The target is the right handed beta helix domain-containing protein from Citrus, and the sequence used may be one domain of it: MLSLSSLLQSHFRIHGGSLRASDDFSGNGHLIELRSSSSSSLYEYITLKELMLDSNFRGGGIAIINSIRTTVDNCYISHFTTAGISIQDGHETYIRNSFIGQHINIGGDDREKDFSGIGINITGNDNAVTDVVIFSASIGVMVQGQANMLTGL
The starting binder is an antibody Fv, with its heavy-chain variable domain called HC and its light-chain variable domain LC, each numbered sequentially: VH: EVQLVQSGAEVKKPGESLRISCKGSGYTFTDYNIEWVRQMPGKGLEWMGDIDPDDSDTNYSPSFQGHVTISADKSISTAYLQWSSLKASDTAMYYCAREYGHGDLFFQYWGQGTLVTVSS VL: DIVMTQTPLSLPVTPGEPASISCKSSQSLSGGFKFVQFLTWYLQKPGQSPQLLIYWNVIRLSGVPDRFSGSGSGTDFTLKISRVEAEDVGVYYCQNSFTLPPTFGQGTKLEIK

Backbone model:
Amino acid sequence: MLSLSSLLQSHFRIHGGSLRASDDFSGNGHLIELRSSSSSSLYEYITLKELMLDSNFRGGGIAIINSIRTTVDNCYISHFTTAGISIQDGHETYIRNSFIGQHINIGGDDREKDFSGIGINITGNDNAVTDVVIFSASIGVMVQGQANMLTGL
Amino acid sequence: EVQLVQSGAEVKKPGESLRISCKGSGYTFTDYNIEWVRQMPGKGLEWMGDIDPDDSDTNYSPSFQGHVTISADKSISTAYLQWSSLKASDTAMYYCAREYGHGDLFFQYWGQGTLVTVSS
Amino acid sequence: DIVMTQTPLSLPVTPGEPASISCKSSQSLSGGFKFVQFLTWYLQKPGQSPQLLIYWNVIRLSGVPDRFSGSGSGTDFTLKISRVEAEDVGVYYCQNSFTLPPTFGQGTKLEIK
């Protein structure tokens, strides 16, 4: 698990690479967790780009918690049991050009099957999901809050 | 612990029928496809086909379509590979394998193999 | 079907030396996310079933030593072993994991000199 938590962090970018959950990962967390302090109104301009995330059937991919202006761009997120991406009290979070799913077989799988987890789970306002592929999740997108935008799904 | 346990070695004559088995344990059998892979003596690996044990939906390699039948009995967590009429060219090691995650085309867990020998 | 071509087919190596295996596909193994390459590597040790080493071209399965690495993109892929050990002996297979049917390369037999 990569956990990024700071009262003073802003304008931080993670570009490229992969994370796989270890076989003993608890299943209650996410591979990447971004948190702002609840006592601060600091803006965090965080970009997560071109990441391959394999939760190894042990929890979620990315959690963005009480944060503003985080971008998830061109990421491939799979094998989650809870959520591919979870936005919790997020504001101005942008998810774009990404794959979040459990199934990648383009030419051969016509089976209907319940899959675990939520592709993208959003609580908060003014978040946007643009041009993403959500595939074979139990629930594709779950949204609570106002002024959220979903396009190109 | 995930395990795939295959039935024992077989010695058969051309024209005979045969069914070999692959029993999965340590996971929910119906959540993952079972793959069948042939390895002819001294040769490489060849994907034969797979089955979703939940609904018995199958995919066959074009090279094996119509030559073998893949089936499963989910009540006993077992997949099968069968021939109605064996040929000498069916002499090979046959592996079952389980996909890494549902829908993935790569295989994390492998059975121990079943050697099938077809000779007169 | 995607044809997978491995070179060399036989690879004698002195322990402690690096080894490199090439795998070429007849079609690209990337989809809309070009940084993701659906290429898989297996090792079959003598007398054993195949074992998964690397998937998505670059991700090592748990328990696979970090001396193994995958690289490449599109149609050209390489498995590297930075320092070969005796336990690495066996036949290495690349596999198309992009589309059905998931086809294998011919195998590369790694041997100790």
């Amino acid at each position: 698990m990569l956990s990024l938590s700071s009262l003073l962090q802003s304008h931080f970018r993670i570009h490229g690479g992969s994370l796989r959950a270890s076989d003993d990962f608890s299943g209650n967390g996410h591979l990447i967790e971004l948190r702002s302090s609840s006592s601060s109104s600091l803006y965090e301009y965080i970009t997560l780009k071109e990441l391959m995330l394999d939760s190894n059937f042990r929890g979620g991919g990315i959690a963005i918690i009480n944060s503003i202006r985080t971008t998830v761009d061109n990421c491939y997120i799979s094998h989650f049991t809870t959520a591919g991406i979870s936005i919790q009290d997020g504001h101005e979070t942008y998810i774009r050009n990404s794959f979040i799913g459990q199934h990648i077989n383009i030419g051969g799988d016509d089976r209907e099957k319940d899959f675990s987890g939520i592709g993208i789970n959003i609580t908060g306002n003014d978040n946007a999901v643009t041009d993403v592929v959500i595939f074979s999740a139990s629930i594709g997108v779950m949204v609570q809050g106002q002024a959220n935008m979903l396009t190109g799904l | 612990e995930v395990q795939l346990v295959q039935s024992g070695a077989e010695v058969k004559k051309p024209g005979e029928s045969l069914r070999i088995s692959c029993k999965g344990s340590g996971y929910t059998f119906t959540d993952y496809n079972i793959e069948w892979v042939r390895q002819m003596p001294g040769k490489g690996l060849e994907w034969m086909g797979d089955i979703d044990p939940d609904d018995s939906d199958t995919n066959y390699s074009p090279s094996f379509q119509g030559h073998v039948t893949i089936s499963a009995d989910k009540s006993i967590s077992t997949a099968y590979l069968q021939w109605s009429s064996l040929k000498a060219s069916d002499t090979a090691m046959y592996y079952c394998a389980r996909e890494y995650g549902h829908g993935d085309l790569f295989f994390q867990y492998w059975g121990q193999g079943t050697l099938v020998t077809v000779s007169s | 079907d995607i044809v997978m071509t491995q070179t060399p087919l036989s690879l004698p190596v002195t322990p402690g030396e690096p080894a490199s295996i090439s795998c070429k596909s007849s079609q690209s193994l990337s989809g809309g996310f070009k940084f993701v390459q659906f290429l898989t590597w297996y090792l079959q040790k003598p007398g054993q079933s195949p074992q998964l080493l690397i998937y998505w071209n670059v991700i090592r399965l748990s328990g696979v030593p970090d001396r193994f690495s995958g690289s490449g993109s599109g149609t050209d892929f390489t498995l590297k072993i930075s320092r070969v050990e005796a336990e690495d002996v066996g036949v290495y297979y690349c596999q198309n994991s992009f589309t059905l049917p998931p086809t294998f390369g011919q195998g590369t037999k790694l041997e100790i000199k």
Every structure and every change in binding described here was computed by a model, and none was measured.

Round 1 combined HC p.Gly101Asn and HC p.Asp104Asn in CDR-H3 with LC p.Phe35Asp in CDR-L1. The grip of this variant on the target was predicted to loosen sharply, so the template stayed as it was. In the template, LC Phe35 lay against target Glu50, Leu51, Met52, Asn74, Cys75 and Tyr76, HC Asp104 hydrogen-bonded to target His79, and HC Gly101 only grazed target Phe57. The model could not place the variant reliably, so its new contacts are unknown. One plausible contributor is the negative charge that Asp35 would bring close to target Glu50.

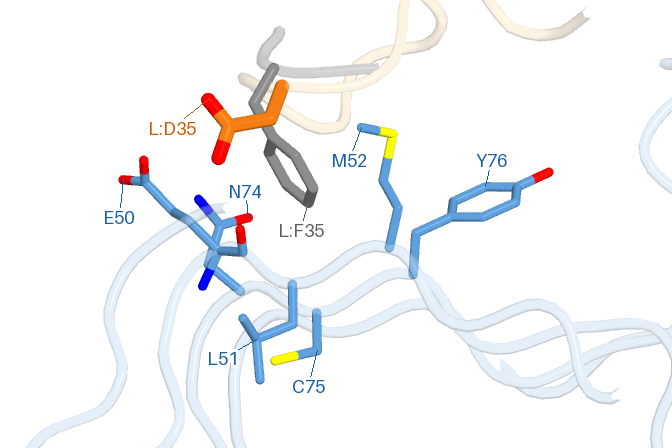
LC p.Phe35Asp laid onto the earlier pose, with the old side chain in gray, the new one in orange and target residues including Glu50, Met52 and Tyr76 in blue. In every panel, a dashed line is a polar contact in that particular model; the text follows the consensus of the predictions, so the two can differ.

Round 2 combined HC p.Asp57Asn in CDR-H2, LC p.Phe35Leu in CDR-L1 and LC p.Ser62Asn in CDR-L2. The variant was predicted to behave as a binder equivalent to the template, which was kept. LC Leu35 still touched target Glu50, Met52 and Cys75, though it gave up Leu51, Asn74 and Tyr76. LC Asn62 kept the hydrogen bonds of Ser62 to target Arg20 and Asp23. HC Asn57 lost the contact with target Arg111, but also the negative charge that had sat near target Asp109 and Asp110. The even result may reflect how much of the light-chain contact survived, since leucine is still hydrophobic and asparagine still polar.

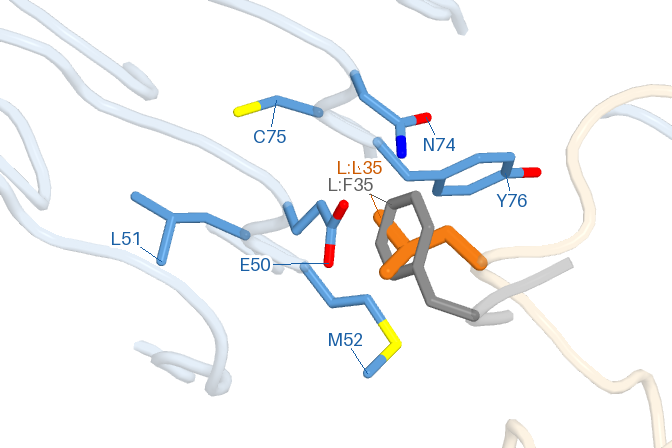
LC p.Phe35Leu beside target Glu50, Leu51, Met52, Asn74, Cys75 and Tyr76.

Round 3 combined HC p.Asp55Gln in CDR-H2, HC p.Asp104Tyr in CDR-H3 and LC p.Ser62Phe in CDR-L2. This variant was annotated as strongly affinity-lowering by prediction, and the template stood. HC Asp55 had made only a slight contact with target Arg111. HC Asp104 had hydrogen-bonded to target His79, and LC Ser62 to target Arg20 and Asp23. No dependable placement emerged for the variant. Phenylalanine cannot hydrogen-bond through its side chain, so losing the polar link at LC 62 may have been part of the cost.

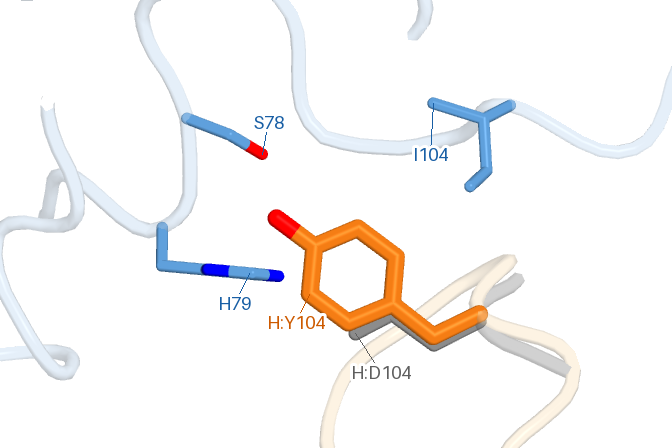
HC p.Asp104Tyr laid onto the earlier pose, near target Ser78, His79 and Ile104.

Round 4 combined LC p.Phe38Ile in CDR-L1, LC p.Ser62Asp in CDR-L2 and LC p.Leu100Ser in CDR-L3. Together they were predicted to make the binder neither tighter nor looser than the template, which was retained. LC Ile38 kept target Ile104 but let go of Tyr76. LC Asp62 formed a salt bridge with target Arg20 and hydrogen-bonded to the backbone of target Asp23, whose own negative charge was uncomfortably near. LC Ser100 exchanged contact with target Gly108 for a faint touch on Ile106. At LC 62, attraction to Arg20 and repulsion from Asp23 may roughly have cancelled.

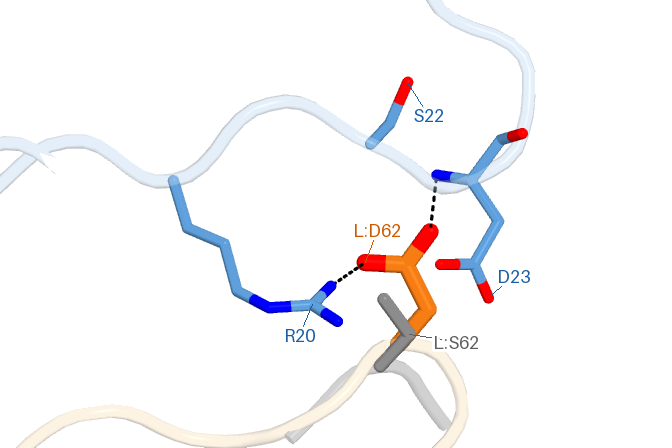
LC p.Ser62Asp beside target Arg20, Ser22 and Asp23.

Round 5 combined HC p.Asp50Glu in CDR-H2, LC p.Phe35Asn in CDR-L1, LC p.Tyr55Asn in the framework and LC p.Leu100Tyr in CDR-L3. The set seemed, by prediction, to diminish affinity, and the template did not change. The binder settled in a shifted pose. LC Asn35 hydrogen-bonded to target Ser18 and to the backbones of Gly17 and Glu50, but left Met52, Cys75 and Tyr76. LC Asn55 kept a hydrogen bond to target Arg20 and lost the one to Asp54. HC 50 had no lasting contact before or after, and LC Tyr100 lost the one to Gly108. The smaller side chain at LC 55 probably covered Arg20 less well than tyrosine had.

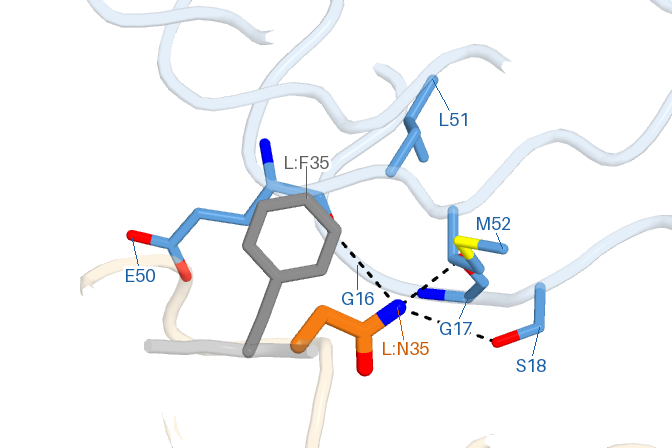
LC p.Phe35Asn in the new pose with the old binder laid onto it, near target Gly16, Gly17, Ser18, Glu50, Leu51 and Met52.

Round 6 combined HC p.Gly101Asp and HC p.Gly103Leu in CDR-H3 with LC p.Ser62Gly in CDR-L2. Flagging this set: probably far looser than the template, on the model's estimate, so nothing was carried forward. The two heavy-chain glycines had made only light contact, Gly101 with target Phe57 and Gly103 with target His103, Ile104 and Asn105. LC Ser62 had held target Arg20 and Asp23. The variant's pose was too uncertain to read. Glycine has no side chain with which to replace those LC 62 hydrogen bonds, which may explain some of the loss.

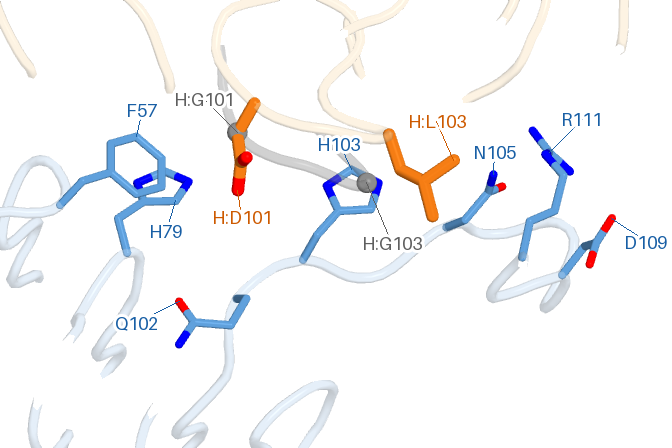
HC p.Gly101Asp and HC p.Gly103Leu near target Phe57, His79, His103, Asn105 and Arg111.

Round 7 combined LC p.Phe33Val in CDR-L1 with LC p.Trp56Tyr and LC p.Leu61Asp in CDR-L2. The grip of this variant on the target was predicted to loosen, and the template remained. LC Val33 kept target Phe99 but lost Tyr76 and Ser98. LC Tyr56 gave up target Asp54 and Ser78, held Tyr76 and His79, and added Met52 and a hydrogen bond to Tyr76. LC Asp61 turned a light touch on target Arg20 into a salt bridge. That gain evidently did not offset the rest, perhaps because valine is much smaller than phenylalanine.

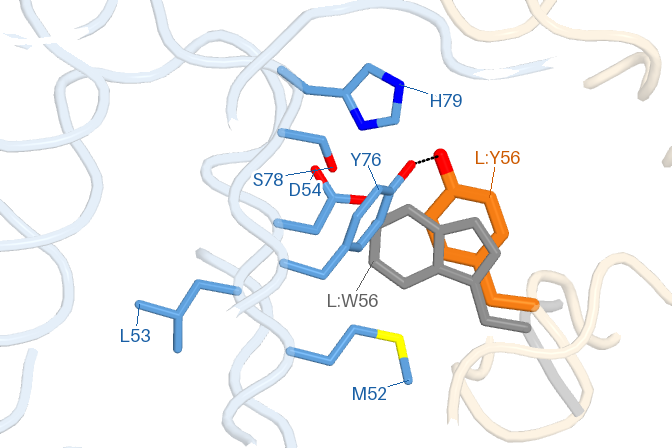
LC p.Trp56Tyr beside target Met52, Asp54, Tyr76, Ser78 and His79.

Round 8 combined LC p.Phe35Ile in CDR-L1, LC p.Tyr55Leu in the framework and LC p.Ser62Gly in CDR-L2. The variant was predicted to behave as a badly compromised binder, and the template was kept. LC Tyr55 had hydrogen-bonded to target Arg20 and Asp54 and lain against Arg20, while LC Ser62 had bonded to Arg20 and Asp23. LC Phe35 had covered the patch from target Glu50 to Tyr76. The model gave no trustworthy arrangement for the replacements. Leucine and glycine offer no side-chain hydrogen bonds, so a weakened hold on Arg20 is a reasonable suspicion.

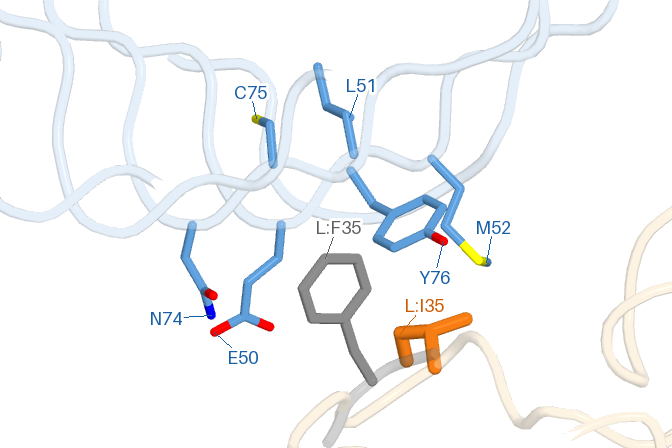
LC p.Phe35Ile laid onto the earlier pose, near target Glu50, Leu51, Met52, Asn74, Cys75 and Tyr76.

Round 9 combined HC p.His102Gln in CDR-H3, LC p.Phe33Leu and LC p.Phe38Leu in CDR-L1, and LC p.Trp56Ser in CDR-L2. This variant was annotated as affinity-lowering by prediction, leaving the template in place. LC Ser56 merely brushed target Met52 and Ile104, where Trp56 had covered Asp54, Tyr76, Ser78 and His79. LC Leu33 lost target Ser98 but reached Asn74 and Cys75, and LC Leu38 was reduced to faint contacts. HC Gln102 kept Lys113, lost Phe115 and gained His103, including a hydrogen bond from its backbone. The small serine probably left much of the tryptophan's surface unfilled.

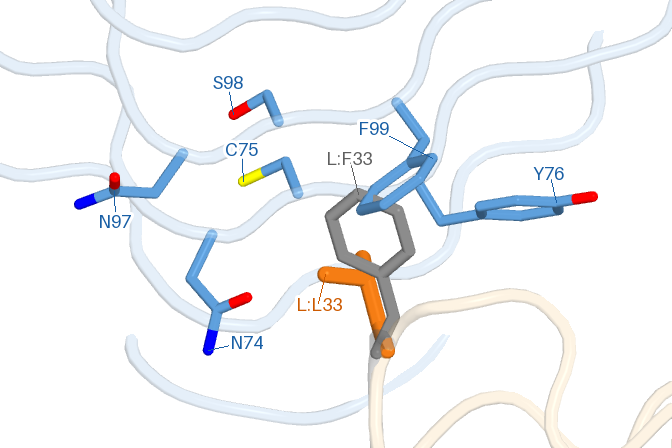
LC p.Phe33Leu beside target Asn74, Cys75, Tyr76, Asn97, Ser98 and Phe99.

Round 10 combined HC p.Asp104Gln in CDR-H3, LC p.Phe33Ser and LC p.Phe35Arg in CDR-L1, and LC p.Leu61Trp in CDR-L2. Together they were predicted to make the binder much looser than the template, which stood. LC Phe33 had lain against target Tyr76, Ser98 and Phe99, and HC Asp104 had bonded to target His79. LC Leu61 had barely met Arg20. The variant could not be placed with confidence. Serine is small and polar, so it would be a poor substitute for phenylalanine beside Tyr76 and Phe99.

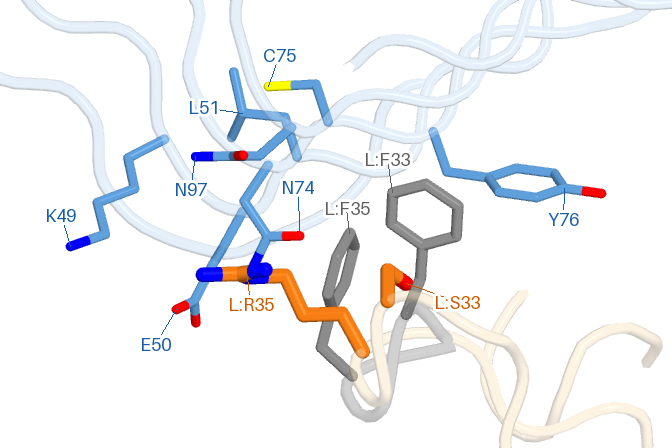
LC p.Phe35Arg and LC p.Phe33Ser laid onto the earlier pose, near target Lys49, Glu50, Cys75, Tyr76 and Asn97.

Round 11 combined HC p.Thr30Arg in CDR-H1, HC p.Gly103Tyr in CDR-H3, LC p.Val36Ile in CDR-L1 and LC p.Leu61Tyr in CDR-L2. The set seemed, by prediction, to enhance affinity, and all four mutations entered the template. The pose shifted. HC Tyr103 hydrogen-bonded to target Ser78, His103 and the backbone of Gly101, and also lay against Phe99 and Phe135. HC Arg30 rested on target Arg111 despite their matching charges. LC Ile36 kept Val36's contacts with Met52 and Tyr76, and LC Tyr61 touched Arg20 as lightly as leucine had. Tyrosine's ring and hydroxyl may have helped where glycine had no side chain, but the four changes were not separated.

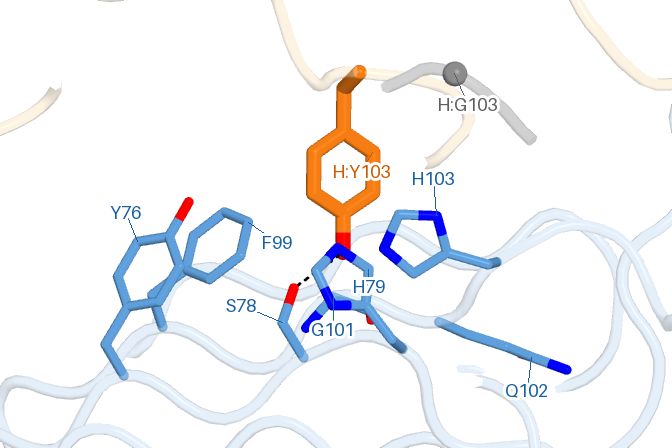
HC p.Gly103Tyr beside target Tyr76, Ser78, His79, Phe99, Gly101 and His103.

Round 12 combined HC p.Asp54Ser in CDR-H2 with LC p.Phe33Leu, LC p.Ile36Tyr and LC p.Phe38Arg in CDR-L1. Flagging this set: probably far looser than the new template, on the model's estimate, so it was dropped. LC Leu33 held none of the contacts Phe33 had made with target Tyr76, Asn97, Ser98 and Phe99. LC Tyr36 kept Met52 and Tyr76, while LC Arg38 only skimmed Tyr76. HC Ser54 swapped a glancing touch on Arg111 for one on Lys113. Leucine's lack of an aromatic ring may have mattered at LC 33.

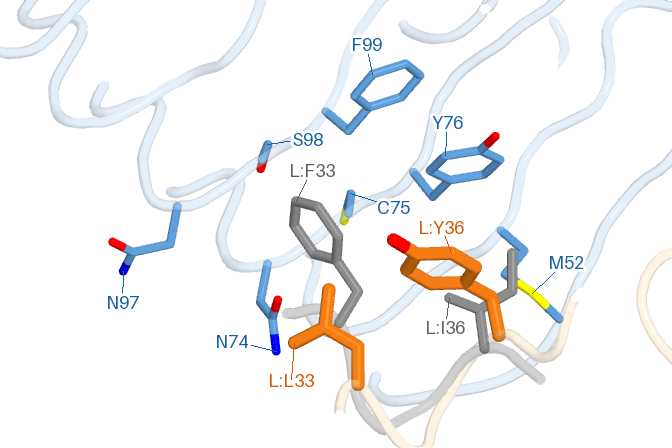
LC p.Phe33Leu and LC p.Ile36Tyr near target Met52, Cys75, Tyr76, Asn97, Ser98 and Phe99.

Round 13 combined HC p.Asp31Ser in CDR-H1, HC p.Asp52Glu in CDR-H2, HC p.Tyr100Arg in CDR-H3 and LC p.Phe38Val in CDR-L1. The grip of this variant on the target was predicted to loosen greatly, and the template was unchanged. HC Tyr100 had hydrogen-bonded to target Arg20 and Asp54 and nestled against Asp54, Phe57 and His79. LC Phe38 had met Tyr76, HC Asp31 had grazed Asn105, and HC Asp52 had no lasting contact. The variant's own contacts could not be resolved. An arginine at HC 100 would put positive charge near target Arg20, a likely source of repulsion.

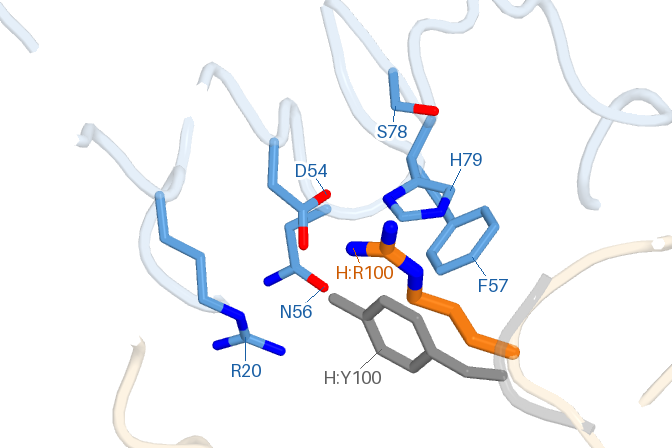
HC p.Tyr100Arg laid onto the earlier pose, near target Arg20, Asp54, Asn56, Phe57 and His79.

Round 14 combined HC p.Tyr32Asp in CDR-H1 with LC p.Lys34Ala and LC p.Phe35His in CDR-L1. The variant was predicted to behave as an improved binder, and its three mutations joined the template. The pose shifted again. LC His35 hydrogen-bonded to target Glu50 and lay against it, giving up Phe35's contacts with Met52, Asn74, Cys75 and Tyr76. LC Ala34 touched Glu50 and Cys75, and its backbone bonded to Asn74, where Lys34 had held nothing steadily. HC Asp32 lost a faint touch on Phe57. A polar aromatic ring may suit acidic Glu50, though the companions could equally have contributed.

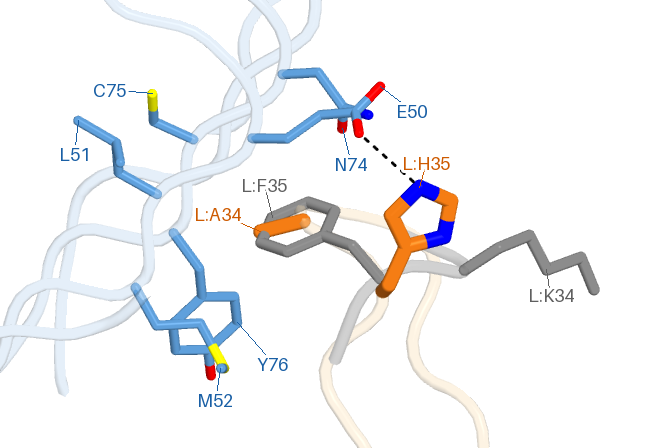
LC p.Phe35His and LC p.Lys34Ala beside target Glu50, Leu51, Met52, Asn74, Cys75 and Tyr76.

Round 15 combined HC p.Phe29Leu and HC p.Asp31Thr in CDR-H1 with LC p.Tyr55Leu in the framework and LC p.Ser62Tyr in CDR-L2. This variant was annotated as strongly affinity-lowering by prediction, and the template held. LC Tyr55 had bonded to target Arg20 and Asp54, and LC Ser62 to Arg20 and Asp23. HC Asp31 had rested on target Ile106, while HC Phe29 had no steady contact. No reliable pose was found for the variant. Leucine could not restore the hydrogen bonds of Tyr55, which may account for part of the drop.

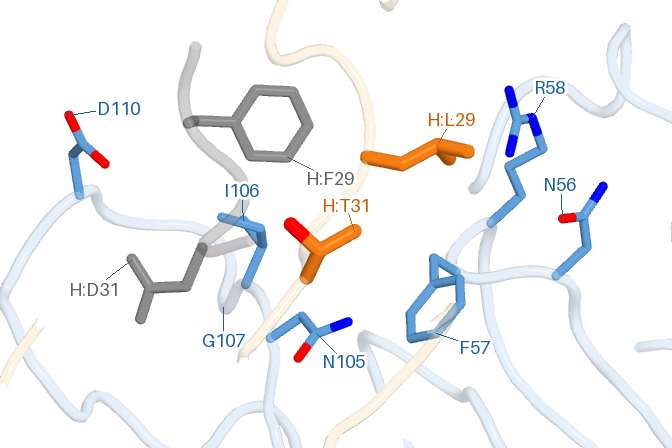
HC p.Phe29Leu and HC p.Asp31Thr laid onto the earlier pose, near target Asn56, Phe57, Asn105, Ile106 and Asp110.

Round 16 combined HC p.Arg30Thr in CDR-H1 with HC p.His102Tyr and HC p.Tyr103Gly in CDR-H3. Together they were predicted to make the binder neither tighter nor looser than the template, which was kept. In another shifted pose, HC Arg30's contact with target Phe57 gave way to a backbone hydrogen bond from Thr30 to Lys113. HC Tyr102 moved from target His103 to Lys113. HC Tyr103 had only grazed His103 in this template, and Gly103 only grazed Ile106. With so little at stake at HC 103, an even result is unsurprising.

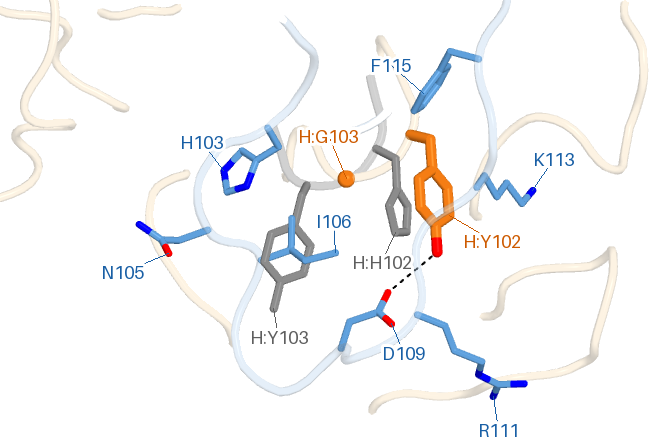
HC p.His102Tyr and HC p.Tyr103Gly near target His103, Asn105, Ile106, Lys113 and Phe115.

The best design overall was therefore the one from round 14, predicted to bind far better than the start. It carried HC p.Thr30Arg, p.Tyr32Asp and p.Gly103Tyr, and LC p.Lys34Ala, p.Phe35His, p.Val36Ile and p.Leu61Tyr: VH: EVQLVQSGAEVKKPGESLRISCKGSGYTFRDDNIEWVRQMPGKGLEWMGDIDPDDSDTNYSPSFQGHVTISADKSISTAYLQWSSLKASDTAMYYCAREYGHYDLFFQYWGQGTLVTVSS VL: DIVMTQTPLSLPVTPGEPASISCKSSQSLSGGFAHIQFLTWYLQKPGQSPQLLIYWNVIRYSGVPDRFSGSGSGTDFTLKISRVEAEDVGVYYCQNSFTLPPTFGQGTKLEIK

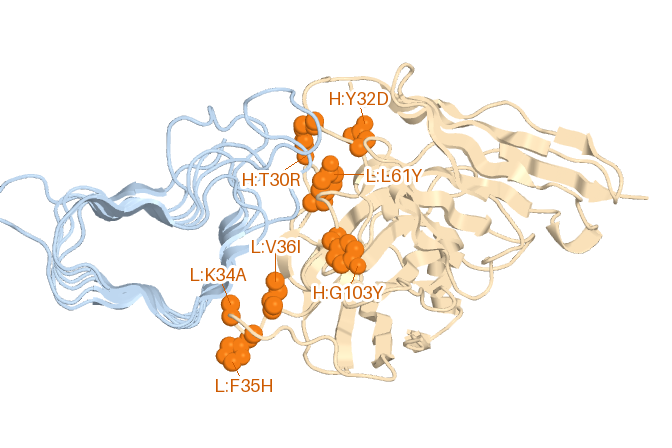
The whole final complex, with the target in pale blue, the binder in pale orange and the side chains that differ from the start as orange spheres.

For this target, the predictions favored a light chain that carries much of the interface. LC 33 wants phenylalanine against target Tyr76, Ser98 and Phe99, as every round with valine, leucine or serine there lost ground. LC 56 probably wants tryptophan over Tyr76 and His79, though tyrosine and serine were tried only alongside changes at LC 33. LC 55 wants tyrosine for target Arg20 and Asp54, since asparagine and leucine appeared only in losing rounds. LC 62 wants a small polar or acidic residue facing Arg20 and Asp23. Serine, asparagine and aspartate held up, while rounds with glycine, phenylalanine or tyrosine fell far behind.

LC 35, beside target Glu50, was subtler. Histidine came in with an improvement and leucine with an even result, whereas aspartate, asparagine, isoleucine and arginine all came in losing company. On the heavy chain, the predictions favored keeping Tyr100 for Arg20, Asp54 and Phe57, and Asp104 for His79. Rounds that changed either one did far worse, always with other mutations present. HC Asp52, which pairs with target Lys113 in the final model, also looks worth keeping, on thinner evidence. HC 30 and 103 seem more forgiving, as their mutations were undone together, alongside a change at HC 102, without clear loss.

The things to avoid are shrinking the aromatic residues at LC 33 and 56, removing the polar groups that hold Arg20, and adding negative charge beside Glu50 or positive charge beside Arg20. Most mutations were tested in groups, so these remain leanings, and single changes at LC 35, LC 62 and HC 104 would sharpen them most.